Client: The target is a bacterial DUF497-containing protein, or possibly one domain of it: MLFLYHLDVEFEFDPQKNETNKEKHSIDFETVKKLWAGFSVEFAVEHPIENRFAIIGKIEGKFYTAIYTLREERIRIISCRRSRTKEIKLYEKNFQKTKNT

The starting binder is a nanobody: QVQLVESGGGLVQAGGSLRLSCAASGSLSRYAIMGWYRQAPGKERELVAAIFSFGSEAYADSVKGRFTISRDNAKNTVYLQMNSLKPEDTAVYYCNFLIKRETGGRVTLRSYWGKGTPVTVSS

In silico complex, binder last:
């Protein structure tokens, strides 16, 4: 059964980075918004200029990791790629905690 | 709806400490991001610190080592411990909660803001 979602928060992104991400990683940033619609694992990542965050989640059965920043009431999507093994393990560990607690 | 109430602001001398609190009415449980922002006169609002649903923390470079974000999920409350305060920390501090809810097969993601608590650090 398809799960319907609606996100009241605003998203933004650089259109040129969106095209580069689609060419390089086969996913565009409109689709990446779905990471915020389901179970996800999020954490801060080091960046020399601005605060950046990572979100790990599933889209159509595949794991993705996106990098984003917070701009007041907006989420700015910076990049998204398939998740690495350590990121998948982190996601699964935290998903298991929600089942056990 | 969620309502956020900040407290703990005030006037403090440089080198001093303050602890800000932000309590939410309602559930913070699933996938909440809780954060503190500040806005000094004539400046844009900037992120100070954030804490994510599974405990990861983020800090602005200007406050690293001096400020600590924490939360008490049972009380729906986020805290900002501010140590070694500087005049540059003078601002209105706002809490922000980004909350996911799953209702009737629908997922919503909503942002809520407090009205702010002023902090003044005198030299």

Where do they meet?

Consultant: Both chains are numbered sequentially, with no antibody numbering scheme. The nanobody's CDR2 lies against target strand residues E42, F43 and F53, while CDR3 runs alongside target H6 to V9 and reaches helical W36. The binder's framework meets target N51, E72 and E73. All structures and outcomes here are computed, with no experiment to confirm them.

Client: Suppose someone swaps in E102→G and L109→T. Would that be an upgrade for binding?

Consultant: No, a predicted downgrade, so the starting design remains the parent sequence. Binder E102 only grazes target F3, but L109 nestles against target L7, V9 and W36, with a backbone hydrogen bond to D8. The mutant cannot be placed reliably. Small, polar threonine may suit that greasy patch poorly, though glycine could also unsettle the loop.

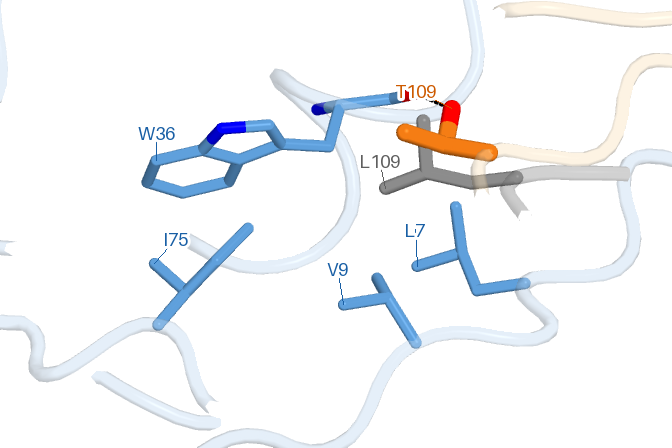
L109→T is shown near target L7, V9 and W36, with the old side chain gray, the new one orange and target residues blue. Dashes in these pictures mark polar contacts in a single prediction; a bond that most other predictions lack is treated as absent in the text.

Client: Predict the consequence of A32→L and F52→L for target engagement.

Consultant: Probably stronger engagement, and this mutant becomes the parent sequence. In CDR1, leucine 32 brushes target W36 and E42, where alanine makes no lasting contact. In CDR2, leucine 52 keeps phenylalanine's partners, target E42, F43 and F53. Binder R30 also gains a hydrogen bond to the target's S40 backbone, while L47 and V107 each lose a contact. The pair may fit more snugly, but neither change can be credited alone.

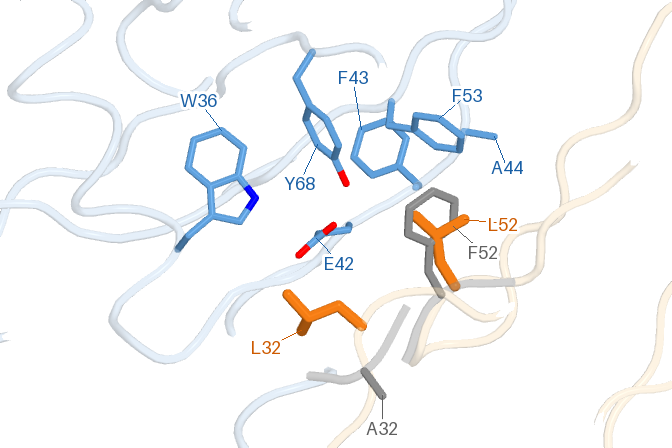
F52→L and A32→L are shown with target W36, E42, F43 and F53.

Client: Could T108→Y and L109→V boost affinity?

Consultant: No, they likely reduce it. Tyrosine rests against target H6, which threonine only skims. Valine keeps leucine's contacts with target L7, V9 and W36 and forms backbone hydrogen bonds to D8 and V9. These contacts do not explain the drop.

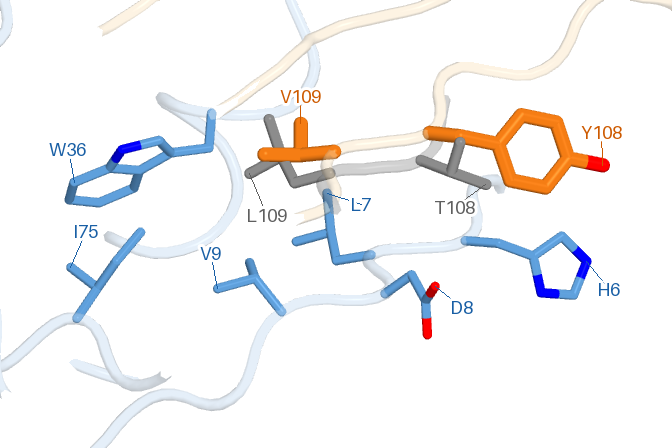
L109→V and T108→Y appear beside target H6, L7, V9 and W36.

Client: Would swapping in A58→S and S111→F be an upgrade?

Consultant: Yes, a large predicted upgrade, and both changes join the parent sequence. In CDR3, serine 111 hardly reaches target E72 and E73, whereas phenylalanine settles among V9, L70, E73, R74 and I75. In CDR2, serine 58 keeps alanine's contact with target F53 and adds a hydrogen bond to N51. Binder L47 also regains target F53. Burying a ring in a partly hydrophobic hollow plausibly helps, as may the new bond.

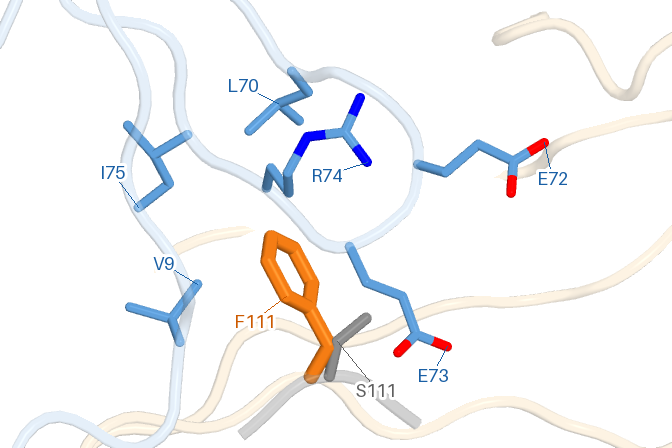
S111→F is shown among target V9, L70, E73, R74 and I75.

Client: Predict what S53→L and E102→T do to engagement.

Consultant: Probably no change, so the parent sequence stays. Neither binder position holds a stable contact with the target, before or after, which may explain the tolerance.

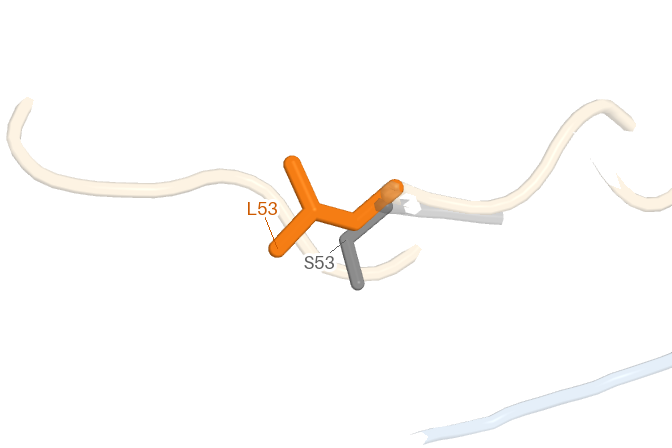
S53→L is shown, with no target residue close enough to draw.

Client: Could K100→R with E102→T boost binding?

Consultant: No, binding likely stays level, and neither is kept. Like lysine, arginine in this CDR3 position hydrogen-bonds to the backbone of target W36 and G38, so either long donor seems adequate. It adds a bond to S40, but binder F111 loses target I75. Position 102 stays out of contact.

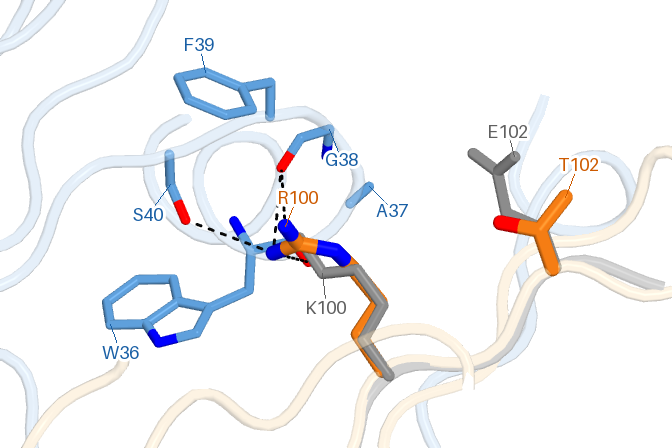
K100→R and E102→T are shown with target W36, G38 and S40.

Client: Suppose L52→V and R106→Y go in. An upgrade?

Consultant: No, a predicted downgrade. Valine retains target E42, F43 and F53, though it may fill the space less well than leucine. In CDR3, tyrosine trades arginine's contact with target H6 for L4 and Y5. Binder L47 also loses target F53, and L109 its backbone bond to V9, suggesting a small shift in the fit.

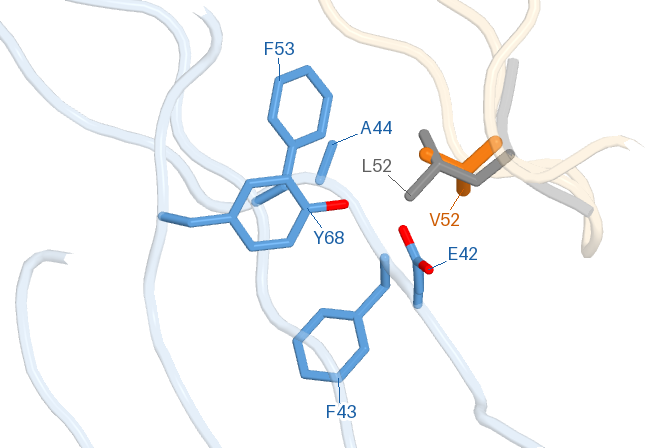
L52→V is shown against target E42, F43 and F53.

Client: What do you predict for L52→K and V107→F?

Consultant: Probably much weaker engagement. In the parent sequence, L52 meets target E42, F43 and F53, and V107 meets A37. The mutant has no trustworthy placement. Lysine may bury a charge beside aromatic rings, or phenylalanine may crowd the surface near A37.

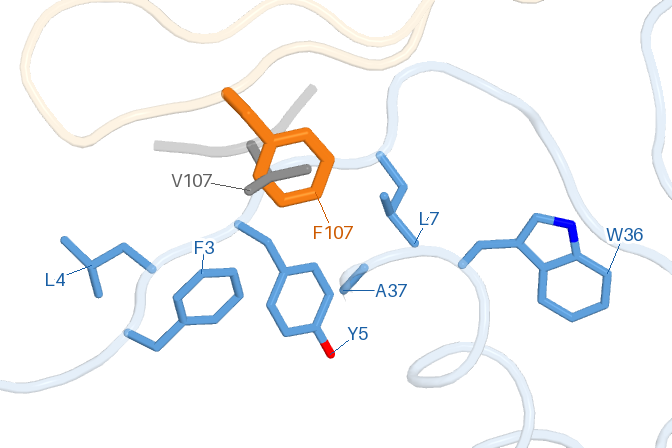
V107→F, with the mutant overlaid on the parent sequence's pose, is shown near target L7, W36 and A37.

Client: Could R30→L and I33→R in CDR1 raise affinity?

Consultant: No, they likely reduce it sharply. Position 30 loses its faint contact with target F39 and S40. Isoleucine 33 sits against target Y68 and L70, while arginine leaves Y68 and lies against F53 and L70, presumably a poor home for a charge. Binder A50 also loses target F53, and F111 loses I75.

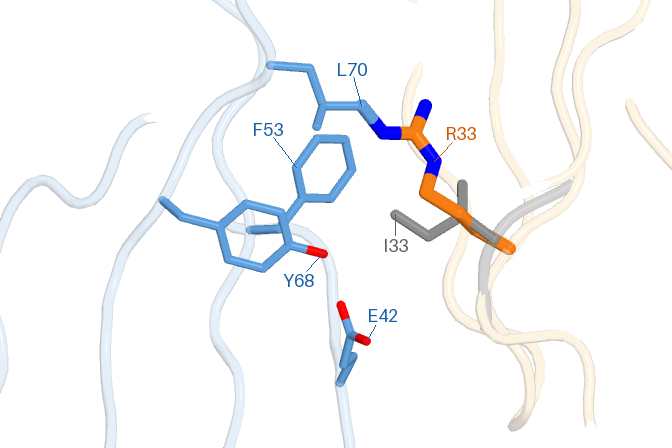
I33→R is shown with target F53, Y68 and L70.

Client: Would S58→Q and F111→H be an upgrade?

Consultant: No, a steep predicted downgrade. Histidine keeps only target E73, giving up phenylalanine's contacts with V9, L70, R74 and I75. Glutamine touches target A44, N51 and F53 but lacks serine's hydrogen bond to N51. Binder Y59 loses its backbone bond to N51 too, and L47 leaves F53. A more polar ring and a longer side chain at 58 may each be costly.

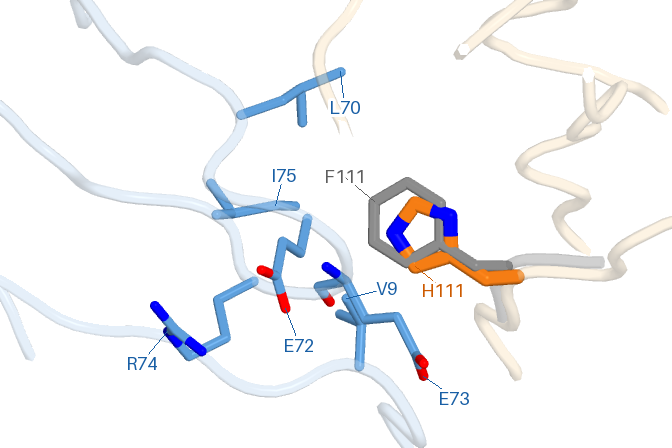
F111→H appears among target V9, L70, E73 and I75.

Client: Predict the effect of A50→Y and R106→A.

Consultant: Probably weaker engagement. In CDR2, tyrosine adds target L70 to alanine's contact with F53, but binder L47 and S58 both lose F53, perhaps displaced by its bulk. Alanine 106 gives up target H6 and scarcely reaches L4, and binder L109 again loses its backbone bond to V9.

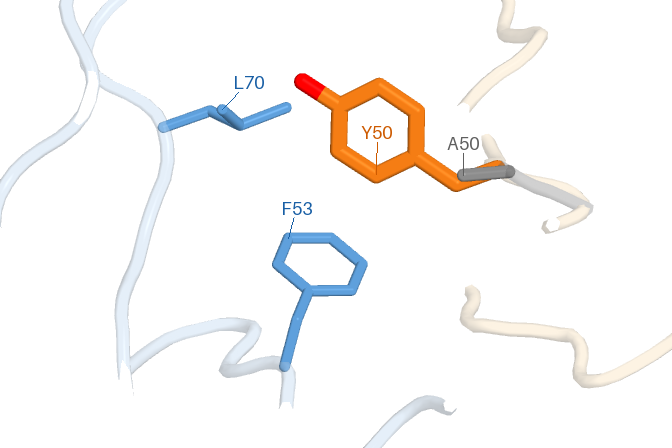
A50→Y is shown beside target F53 and L70.

Client: Could S56→E and T108→E boost binding?

Consultant: No, they likely reduce it. Glutamate 56 preserves serine's contact with target F43 and its hydrogen bond to the A44 backbone. Threonine 108 lightly touches target H6 and D8, and glutamate there puts a negative charge near acidic D8. Repulsion is a plausible cause.

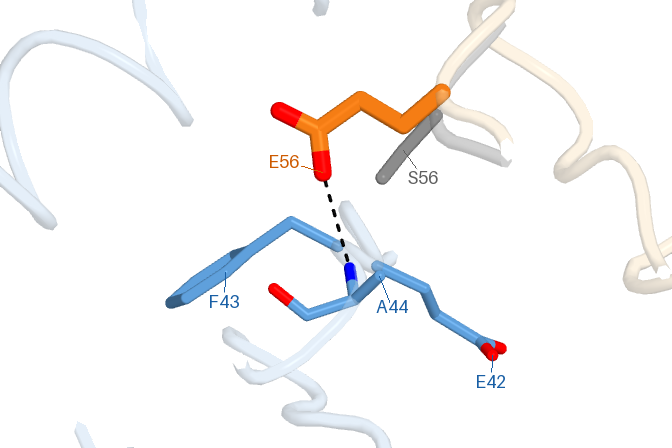
S56→E is shown with target E42, F43 and A44.

Client: Suppose someone swaps in F54→W and S56→F in CDR2. Is that an upgrade?

Consultant: No, a large predicted downgrade. Tryptophan keeps phenylalanine's contacts with target F39, V41 and N94 but loses T98. Phenylalanine 56 still meets target F43, yet its side chain cannot replace serine's hydrogen bond to the A44 backbone. Two enlarged neighbors may also overcrowd the loop.

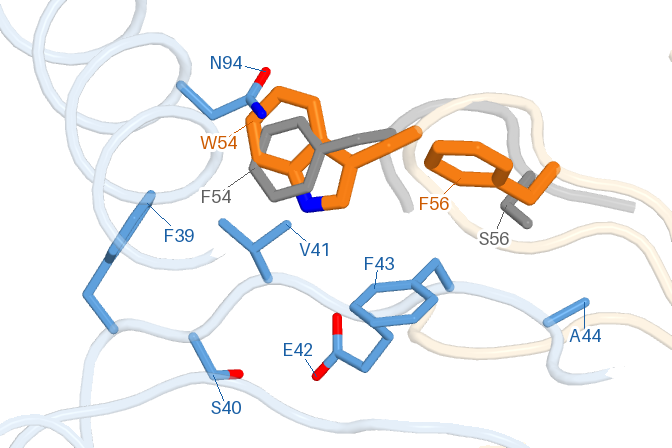
F54→W and S56→F appear with target F39, V41, F43, A44 and N94.

Client: How should A50→N and L98→N affect engagement?

Consultant: It probably weakens greatly. Asparagine 50 still touches target F53, but binder L47 and S58 lose that ring, and S58 loses its bond to N51. In CDR3, position 98 gives up its slight contact with target I75. Polar amides may be ill suited to these hydrophobic surroundings.

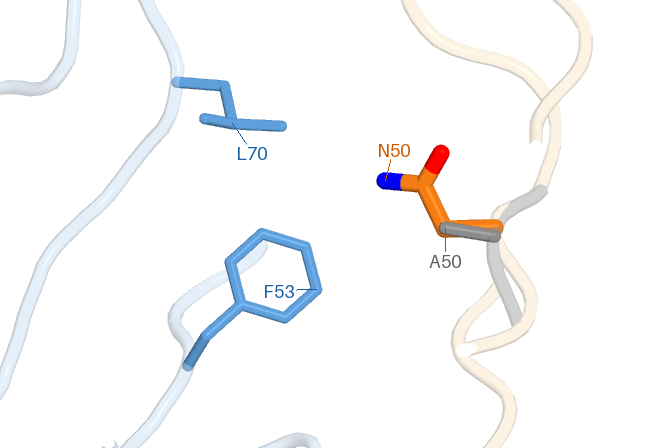
A50→N is shown near target F53 and L70.

Client: Could L32→H and L98→D improve affinity?

Consultant: No, they likely cut it severely. In the parent sequence, L32 leans against target E42 and L98 grazes I75, but the mutant yields no dependable arrangement. Both mutants with a polar residue at 98 fare badly, hinting that it needs a hydrophobic one, although each carries another change.

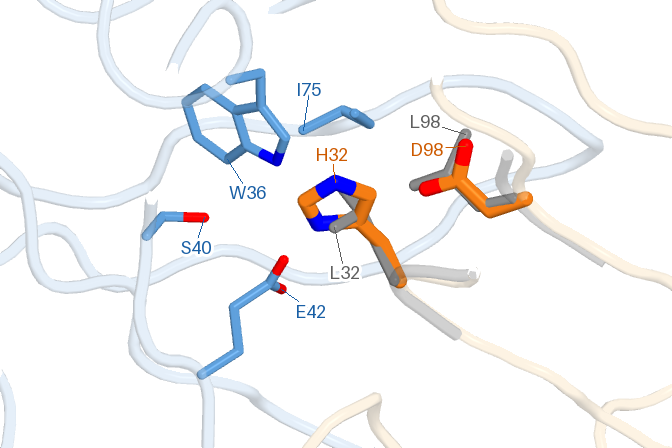
L32→H and L98→D are shown with target W36, E42 and I75.

Client: Would R30→L with V107→I be an upgrade?

Consultant: No, more of a wash in the predictions, so neither is kept. Isoleucine meets target A37 just as valine does, and position 30 again loses its faint contact with F39 and S40. R30→L seems tolerated here, which points toward I33→R as the earlier problem.

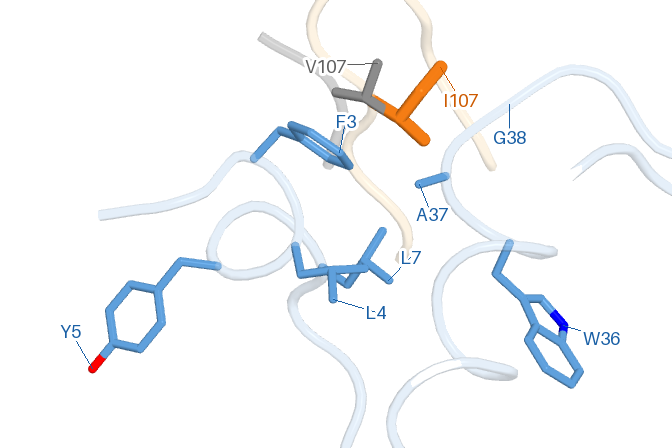
V107→I is shown near target L7, W36 and A37.

Client: Which design comes out best?

Consultant: The one carrying A32→L, F52→L, A58→S and S111→F. It has a confidently modelled interface and is predicted to bind far better than the start: QVQLVESGGGLVQAGGSLRLSCAASGSLSRYLIMGWYRQAPGKERELVAAILSFGSESYADSVKGRFTISRDNAKNTVYLQMNSLKPEDTAVYYCNFLIKRETGGRVTLRFYWGKGTPVTVSS

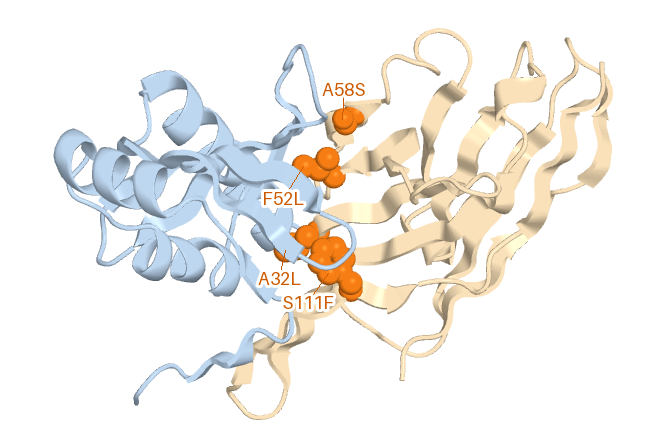
The whole final complex shows the target in pale blue, the binder in pale orange and the changed side chains as orange spheres.

Client: What does this target want from a binder?

Consultant: With the caveat that changes come in pairs, the predictions favor well-fitted hydrophobic side chains. These are binder F111 among target V9, L70 and I75, L109 against L7, V9 and W36, and F54 against F39 and V41. Around target E42, F53 and Y68, they favor binder L32, I33 and L52, with a small residue at 50.

For hydrogen bonds, they favor serines at binder 56 and 58 for the target's A44 backbone and N51, and lysine or arginine at 100 for the W36 and G38 backbone. Binder 30, 53 and 102 look tolerant. The predictions argue against charged or polar residues at binder 33, 52, 98, 109 and 111, extra bulk at 50, 54 and 56, and an acidic side chain near target D8.